Substitutions in a minibinder against a lipopolysaccharide kinase

Our target was a lipopolysaccharide kinase from Lentisphaera, or possibly one domain of it: MDIPAVEEPNKRRGGWSGVYIYDHTNSDGTLERFFIKRQENHYKKTLLNPIKGRLTFDLEFINIKKFQERNVPVVEAVFFEQRKFKGKDQAILITKDLKGYTPLRDLLKTFPKSEYEALLTISGKLIRQMHDANLVHRCLHPKHLFLKKANDSYEGSFIDLEKVREASFNSRSKRDDLRRLLKMKKIDRTALITPLVKGYLKDTEDHKSLENYLIHNP

The starting minibinder was: MAFRFRIFDPDDPDPNSALFRLAAIIVYDFYGDPEAFEPPVTISVLGRELTLYFDEDGDVRIELQ

In silico complex, binder last:
Amino acid sequence: MDIPAVEEPNKRRGGWSGVYIYDHTNSDGTLERFFIKRQENHYKKTLLNPIKGRLTFDLEFINIKKFQERNVPVVEAVFFEQRKFKGKDQAILITKDLKGYTPLRDLLKTFPKSEYEALLTISGKLIRQMHDANLVHRCLHPKHLFLKKANDSYEGSFIDLEKVREASFNSRSKRDDLRRLLKMKKIDRTALITPLVKGYLKDTEDHKSLENYLIHNP
Amino acid sequence: MAFRFRIFDPDDPDPNSALFRLAAIIVYDFYGDPEAFEPPVTISVLGRELTLYFDEDGDVRIELQ
Repeated sequence: MDIPAVEEPNKRRGGWSGVYIYDHTNSDGTLERFFIKRQENHYKKTLLNPIKGRLTFDLEFINIKKFQERNVPVVEAVFFEQRKFKGKDQAILITKDLKGYTPLRDLLKTFPKSEYEALLTISGKLIRQMHDANLVHRCLHPKHLFLKKANDSYEGSFIDLEKVREASFNSRSKRDDLRRLLKMKKIDRTALITPLVKGYLKDTEDHKSLENYLIHNP
Repeated sequence: MAFRFRIFDPDDPDPNSALFRLAAIIVYDFYGDPEAFEPPVTISVLGRELTLYFDEDGDVRIELQ
């Protein structure tokens, strides 16, 4: 039985964070890809831990579980563990590849403009689903929302969840998620706003108010 | 130090499954320091519970719960 070689972690004084890929071939020949993420002393300060903070993969794992529990599509966490060992805070997070999914950023660069309405409408629906679950991403760049064509529609999944928080009464953070998604190089964002808002809002809600906000706050 | 693995699943185990391969990687990559790996250890991988412990020969046994 061959055990795949595992790259030795980059060790240095202070913190580090690394990711490597494990490709597994099942007995039936199908391929499964996993991302093995390791870190040591790689902290992010939080409200409850403002001095030392928490390991960023711990935060990501907690938020993946919140997305799953609240039925928001998200990358699959396969394993997580953290410990203190020889004076160092260490974590491992293993996630499963989003097989067949492509970042929205890359879809907008490669697909014909005739697909933009479908892409942005489903993106808006997914973001609304997350916001209705009382979660805000706070780092929702178009590379952090993955889409896959499925028959006549798209499926989606969020990644990079370390900055996720519970939504406040103030709608600013929800609007910031939408605004960040529209940050695309070499693409006219005004063509993306209407389909994004169409996906995000119910038919009975004020589309023009949100569209005007996104137009005037790039 | 090189760990040897024995997979124990009385109901028709597949030692080449992603589940058991990931468990071996976790032992090597996270618990690779002998002082850090103090079996028995229970881990959850791919939604399945595994127990890791040393057998009579000193090999790591991976047992599905």

All structures and outcomes were computed, and none was measured in an experiment.

The first design carried Asp9→Val + Asp29→Met. Asp9, in a loop, had no lasting target contact, while Asp29, on the helix, hydrogen-bonded to target Tyr20 and formed a salt bridge with target Arg38. As long as both substitutions were included, the binder was predicted to outbind the start, and it became the current lead. Met29 kept a backbone hydrogen bond to Arg38 and lay against target Ile3 and Arg38. Nonpolar packing may have repaid the lost salt bridge, though neither substitution was tried alone.

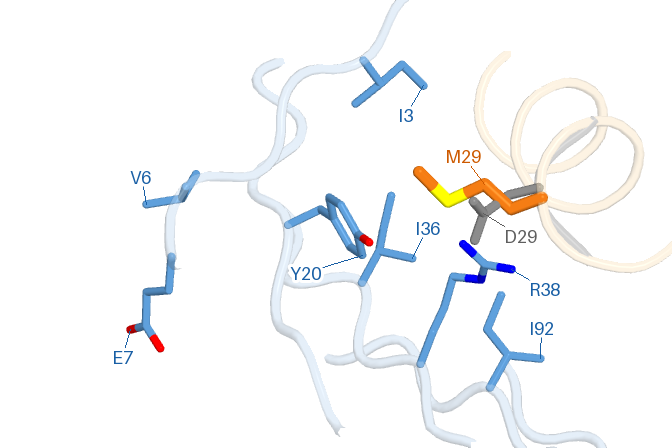
Asp29→Met is shown with the old side chain gray, the new one orange and target residues, including Ile3, Tyr20 and Arg38, blue. Here and below, any dashes link polar atoms that lie close in one sampled model; some don't hold up in repeat predictions, and the text doesn't count them.

Next came Pro10→Glu + Tyr31→Phe + Val45→Leu. Pro10 had no steady partner, Tyr31 grazed target Phe79, Glu81 and Arg83, and Val45 grazed target Val78 and Phe79. Once these were made, the modelled interaction was undermined. Local contacts looked unchanged, but others, with target Ile3, His24 and Ser27, disappeared, perhaps because the binder shifted.

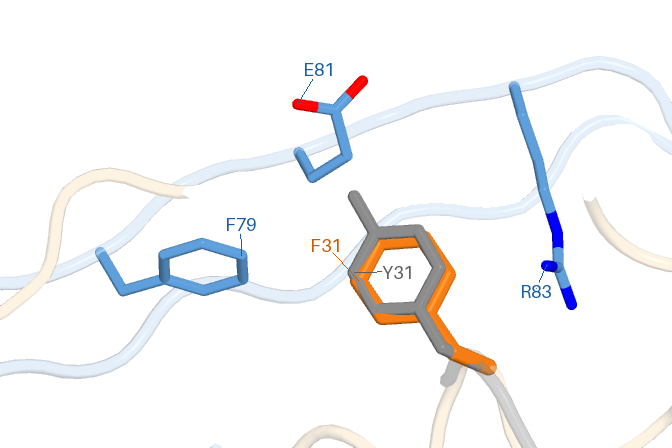
Tyr31→Phe is shown beside target Phe79, Glu81 and Arg83.

In Arg21→His + Phe30→Lys + Leu46→Tyr, Arg21 had rested on target Tyr22 and His24, Phe30 on target Glu81 to Arg83 and Gln90 to Ile92, and Leu46 on target Val78. Once these were in the sequence, predicted affinity was far lower. His21 and Tyr46 kept their partners, and Tyr46 added target Phe34. Lys30 formed a salt bridge with Glu81 but surrendered most of the ring's packing, plausibly the main cost.

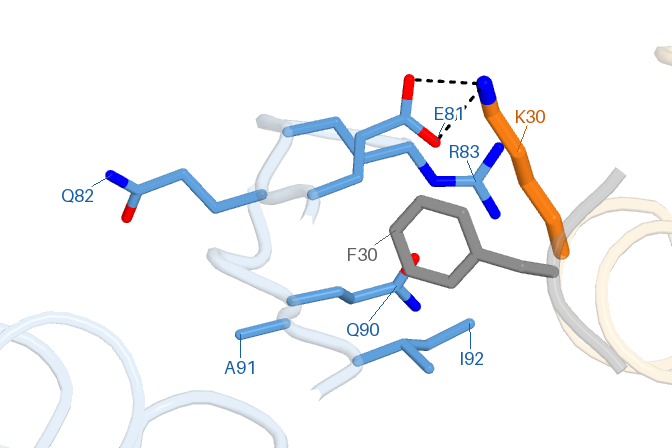
Phe30→Lys is shown with target Glu81, Arg83, Gln90 and Ile92.

Tyr28→Arg + Ser44→Asp + Thr51→Val replaced one helix and two strand residues, of which only Ser44 brushed the target, at Val78 and Phe79. With these, the binder was expected to bind about as tightly as the current lead, which stayed. Arg28 merely skimmed target Met1, so the interface probably changed too little to matter.

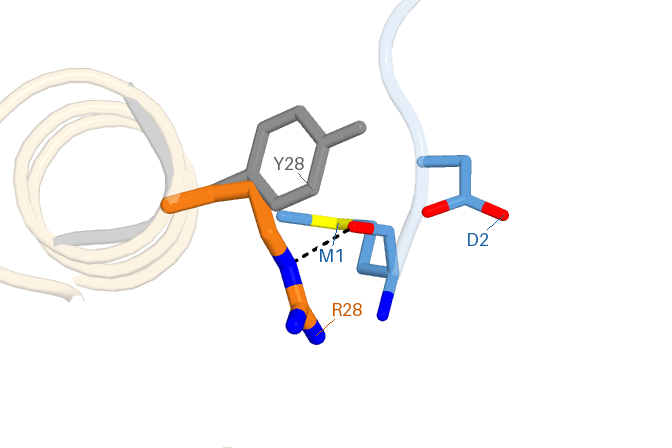
Tyr28→Arg is shown near target Met1 and Asp2.

Then came Arg21→Gln + Ala36→Leu + Phe37→Leu. Arg21 lay against target Tyr22 and His24, Ala36 touched target Phe85 from a loop, and Phe37 had no regular partner. As long as these were included, the binder was predicted to outbind the current lead, so all three were carried forward. Gln21 kept both partners, Leu37 found none, and Leu36 reached target Arg83 as well as Phe85. Leucine may have filled space that alanine left open, although its contribution was not isolated.

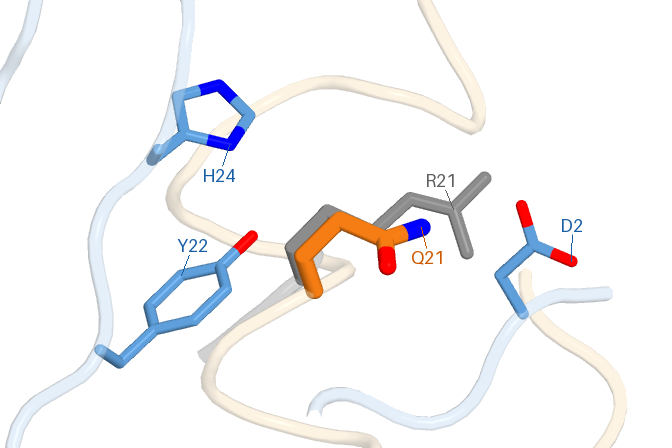
Arg21→Gln is shown with target Asp2, Tyr22 and His24.

Val45→Leu + Thr51→Val altered two strands. Val45 now rested on target Phe79, while Thr51 lay outside the interface. Once these were made, the modelled interaction was essentially preserved, and the current lead stayed. Leu45 only grazed target Val78 and Phe79, and binder Leu46 lost its backbone hydrogen bond to Val78, apparently at little cost.

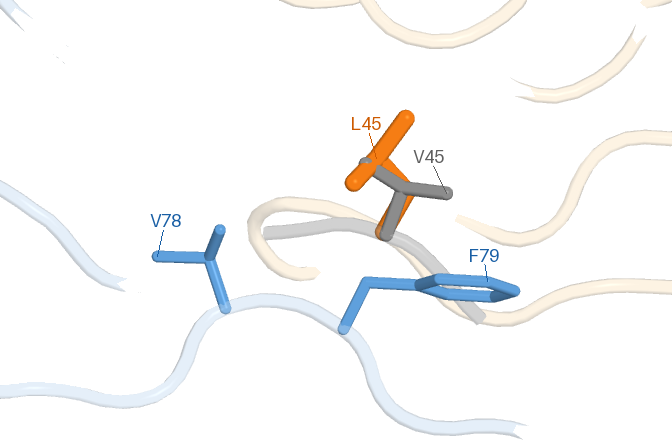
Val45→Leu is shown beside target Val78 and Phe79.

Glu38→Ala + Val45→Leu again replaced the valine on target Phe79, this time alongside a loop glutamate with no steady partner. Once these were in the sequence, predicted affinity was about unchanged, and neither was kept. Leu45 settled against target Val78, and the same backbone bond vanished, suggesting that this edge tolerated small rearrangements.

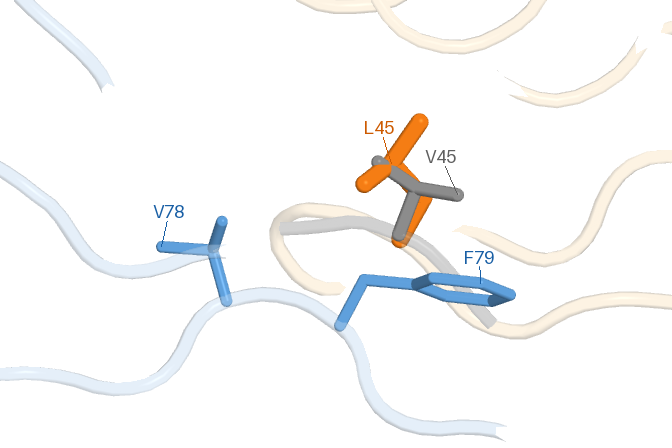
Val45→Leu is shown in this design with target Val78 and Phe79.

In Ile26→Ala + Tyr28→Pro + Val45→Gly, Ile26 had touched target Phe79 and Ile94, Tyr28 target Ile3, and Val45 target Phe79. With these, the binder was expected to bind far less tightly. It could not be placed reliably on the target, leaving no contacts to interpret. Proline can break a helix, glycine can loosen a strand, and alanine removes nonpolar bulk, so any of them might have contributed.

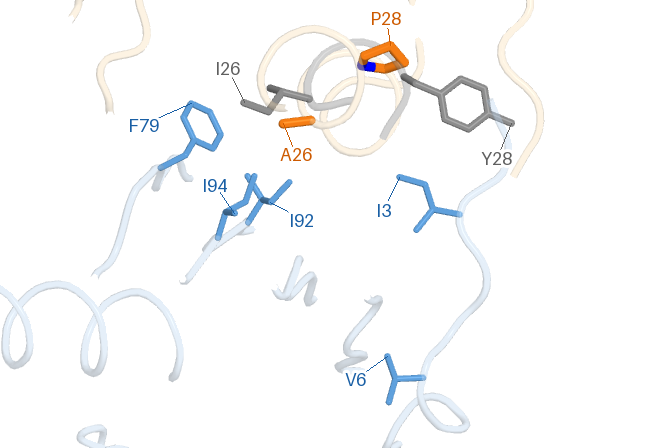
Ile26→Ala + Tyr28→Pro are shown with target Ile3, Phe79 and Ile94.

The next design was Ile7→Phe + Leu22→Val + Leu36→Gln. Ile7 touched target Met1, Leu22 reached from the helix to target Tyr22, Phe34 and Ile94, and Leu36 covered target Arg83 and Phe85. As long as these were included, the binder was predicted to fall far short of the current lead. Phe7 kept its partner, but Val22 lost Ile94 and Gln36 lost Arg83. Valine was probably too short, and glutamine perhaps too polar.

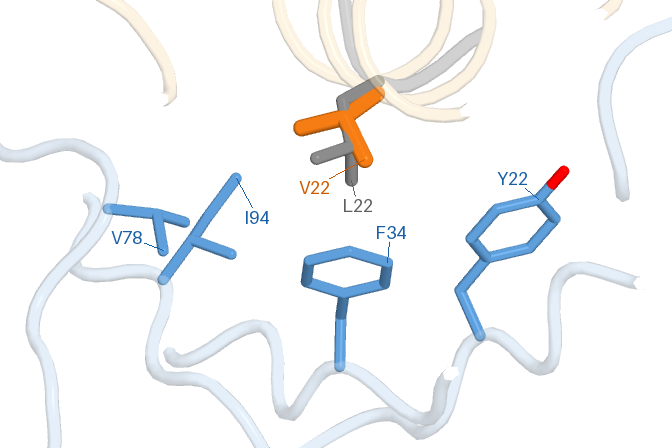
Leu22→Val is shown with target Tyr22, Phe34, Val78 and Ile94.

Ile7→Lys + Phe30→Asn + Glu35→Gln replaced, respectively, a contact with target Met1, the ring spanning the target's Glu81 and Ile92 strands, and a contact with target Phe85. Once these were made, the modelled interaction was weakened. Lys7 let go of Met1, while Gln35 stayed on Phe85. Binder Asn30 and Tyr31 both hydrogen-bonded to Glu81, but Asn30 packed only against Ile92. New polar bonds apparently could not replace the lost packing.

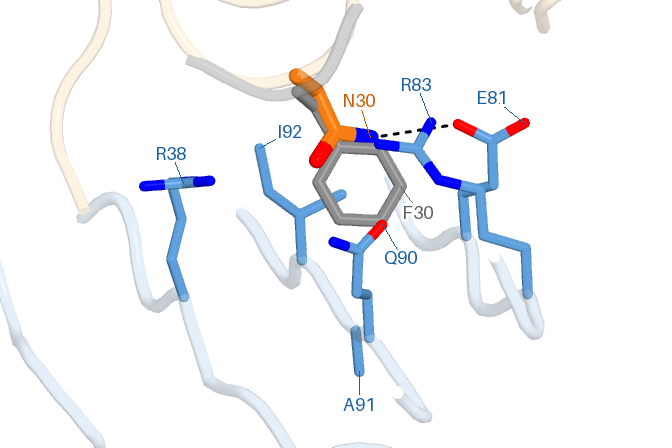
Phe30→Asn is shown among target Glu81, Arg83, Gln90 and Ile92.

Glu35→Val + Leu36→Gln changed loop neighbours that both lay on target Phe85, with Leu36 also on target Arg83. Once these were in the sequence, predicted affinity was lower. Gln36 kept Phe85 and hydrogen-bonded to Arg83, but Val35 lost steady contact, and binder Asp33 lost its salt bridge to target Lys86. The whole loop may have sat less snugly.

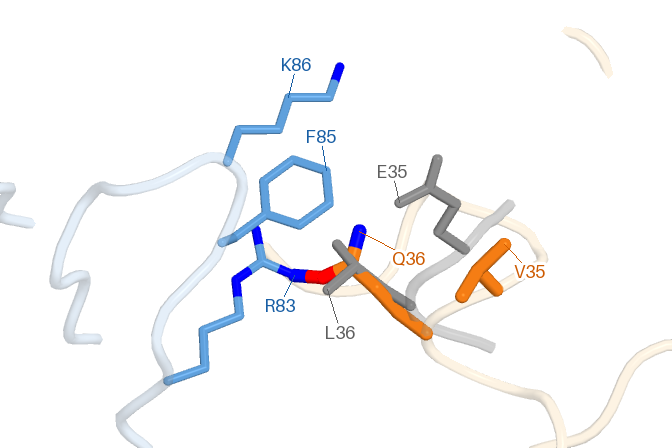
Glu35→Val + Leu36→Gln are shown with target Arg83, Phe85 and Lys86.

In Ser44→Asp + Glu49→Arg, both on strands, Ser44 had skimmed target Val78 and Phe79, and Glu49 had no stable partner. With these, the binder was expected to bind about as tightly, and the current lead stayed. Contacts were unchanged, likely because both charges lay outside the main interface.

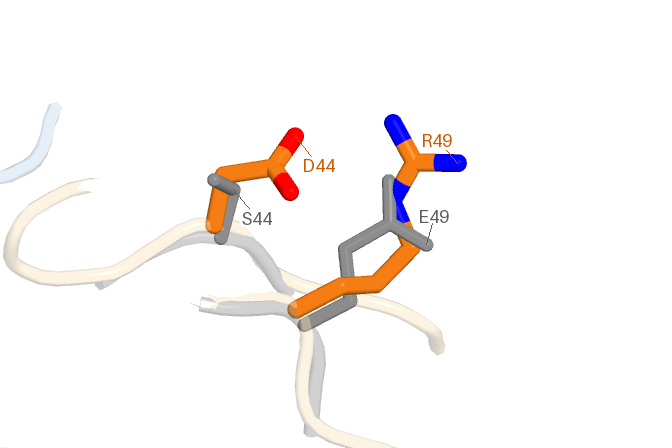
Ser44→Asp + Glu49→Arg are shown with no target residue near enough to draw.

Then came Gln21→Phe + Glu35→Asp + Ser44→Met. Gln21 lay on target Tyr22 and His24, Glu35 on target Phe85, and Ser44 at the fringe of target Val78 and Phe79. As long as these were included, the binder was predicted to underperform the current lead. All three kept their partners, but binder Asn16 lost its backbone hydrogen bond to His24. The rigid phenyl ring may have disturbed that histidine.

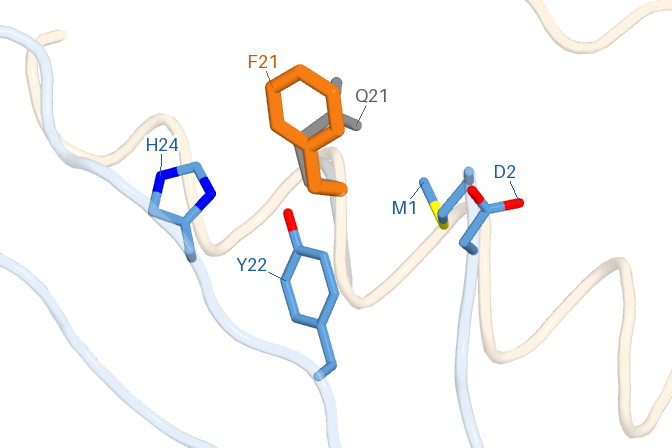
Gln21→Phe is shown beside target Tyr22 and His24.

In Ile7→Leu + Ile25→Phe + Ile43→Leu, Ile7 had touched target Met1, helical Ile25 target Pro4, Tyr22 and Ile36, and Ile43 target Phe79. Once these were made, the modelled interaction was undermined. Leu7 lost its partner, while Leu43 held on. Phe25 traded Pro4 for target Met1, Ile3 and Tyr20, and binder Met29 lost its packing against Tyr20. The larger ring may have crowded its neighbour despite touching more of the target.

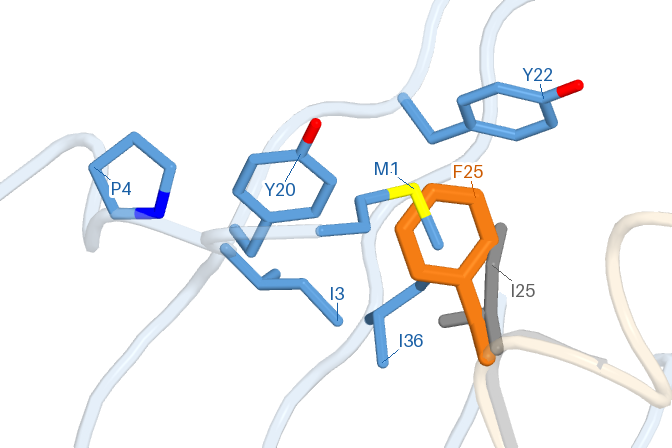
Ile25→Phe is shown with target Met1, Ile3, Pro4, Tyr20, Tyr22 and Ile36.

Gln21→Asp + Tyr28→Trp + Phe30→Leu all fell on the helix. Gln21 touched target Tyr22 and His24, Tyr28 target Ile3, and Phe30 target Glu81, Arg83 and Gln90 to Ile92. Once these were in the sequence, predicted affinity was far lower. Asp21 hydrogen-bonded to His24 but left Tyr22, and binder Asn16 and Ala18 lost their backbone bonds to His24. Trp28 lost Ile3, and Leu30 gained target Phe79 but lost target Gln90 and Ala91. Both ends of the helix probably suffered.

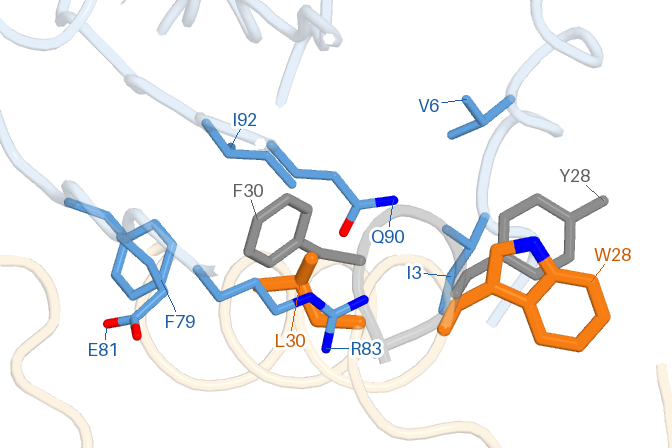
Tyr28→Trp + Phe30→Leu are shown with target Ile3, Phe79, Arg83, Gln90 and Ile92.

The best design overall was therefore the fifth, carrying Asp9→Val + Arg21→Gln + Asp29→Met + Ala36→Leu + Phe37→Leu and predicted to bind far more tightly than the start. Its sequence was: MAFRFRIFVPDDPDPNSALFQLAAIIVYMFYGDPELLEPPVTISVLGRELTLYFDEDGDVRIELQ

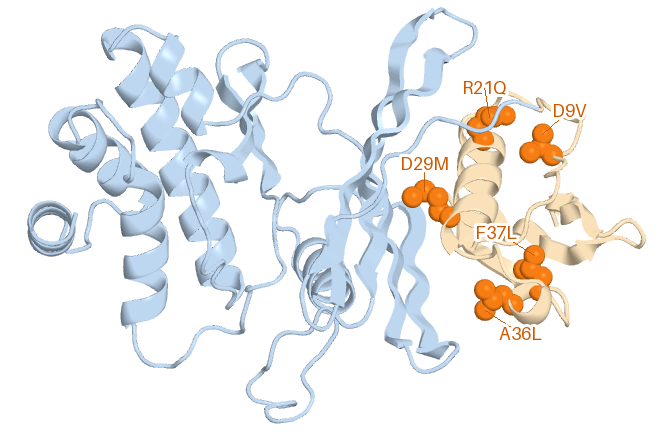
The final complex is shown with the target pale blue, the binder pale orange and side chains that differ from the start as orange spheres.

So what did this target want? The predictions favored a helix laying nonpolar side chains across its strands: Leu22 reaching target Phe34 and Ile94, Ile25 on target Tyr22 and Ile36, Ile26 on target Phe79, and a flexible Met29 beside target Tyr20 and Arg38. They favored the broad aromatic ring of Phe30, since every design replacing it fared worse, though always alongside other substitutions.

Around the helix, they favored binder Gln21 with intact backbone bonds from Asn16 and Ala18 to target His24, a nonpolar Leu36 on target Arg83 and Phe85, and Asp33 paired with target Lys86. Binder positions 38, 44, 49 and 51 tolerated change, and 45 accepted leucine. The predictions argued against shrinking the central nonpolar residues, trading their packing for polar bonds, placing phenylalanine at 21 or 25, or putting proline in the helix and glycine in a strand.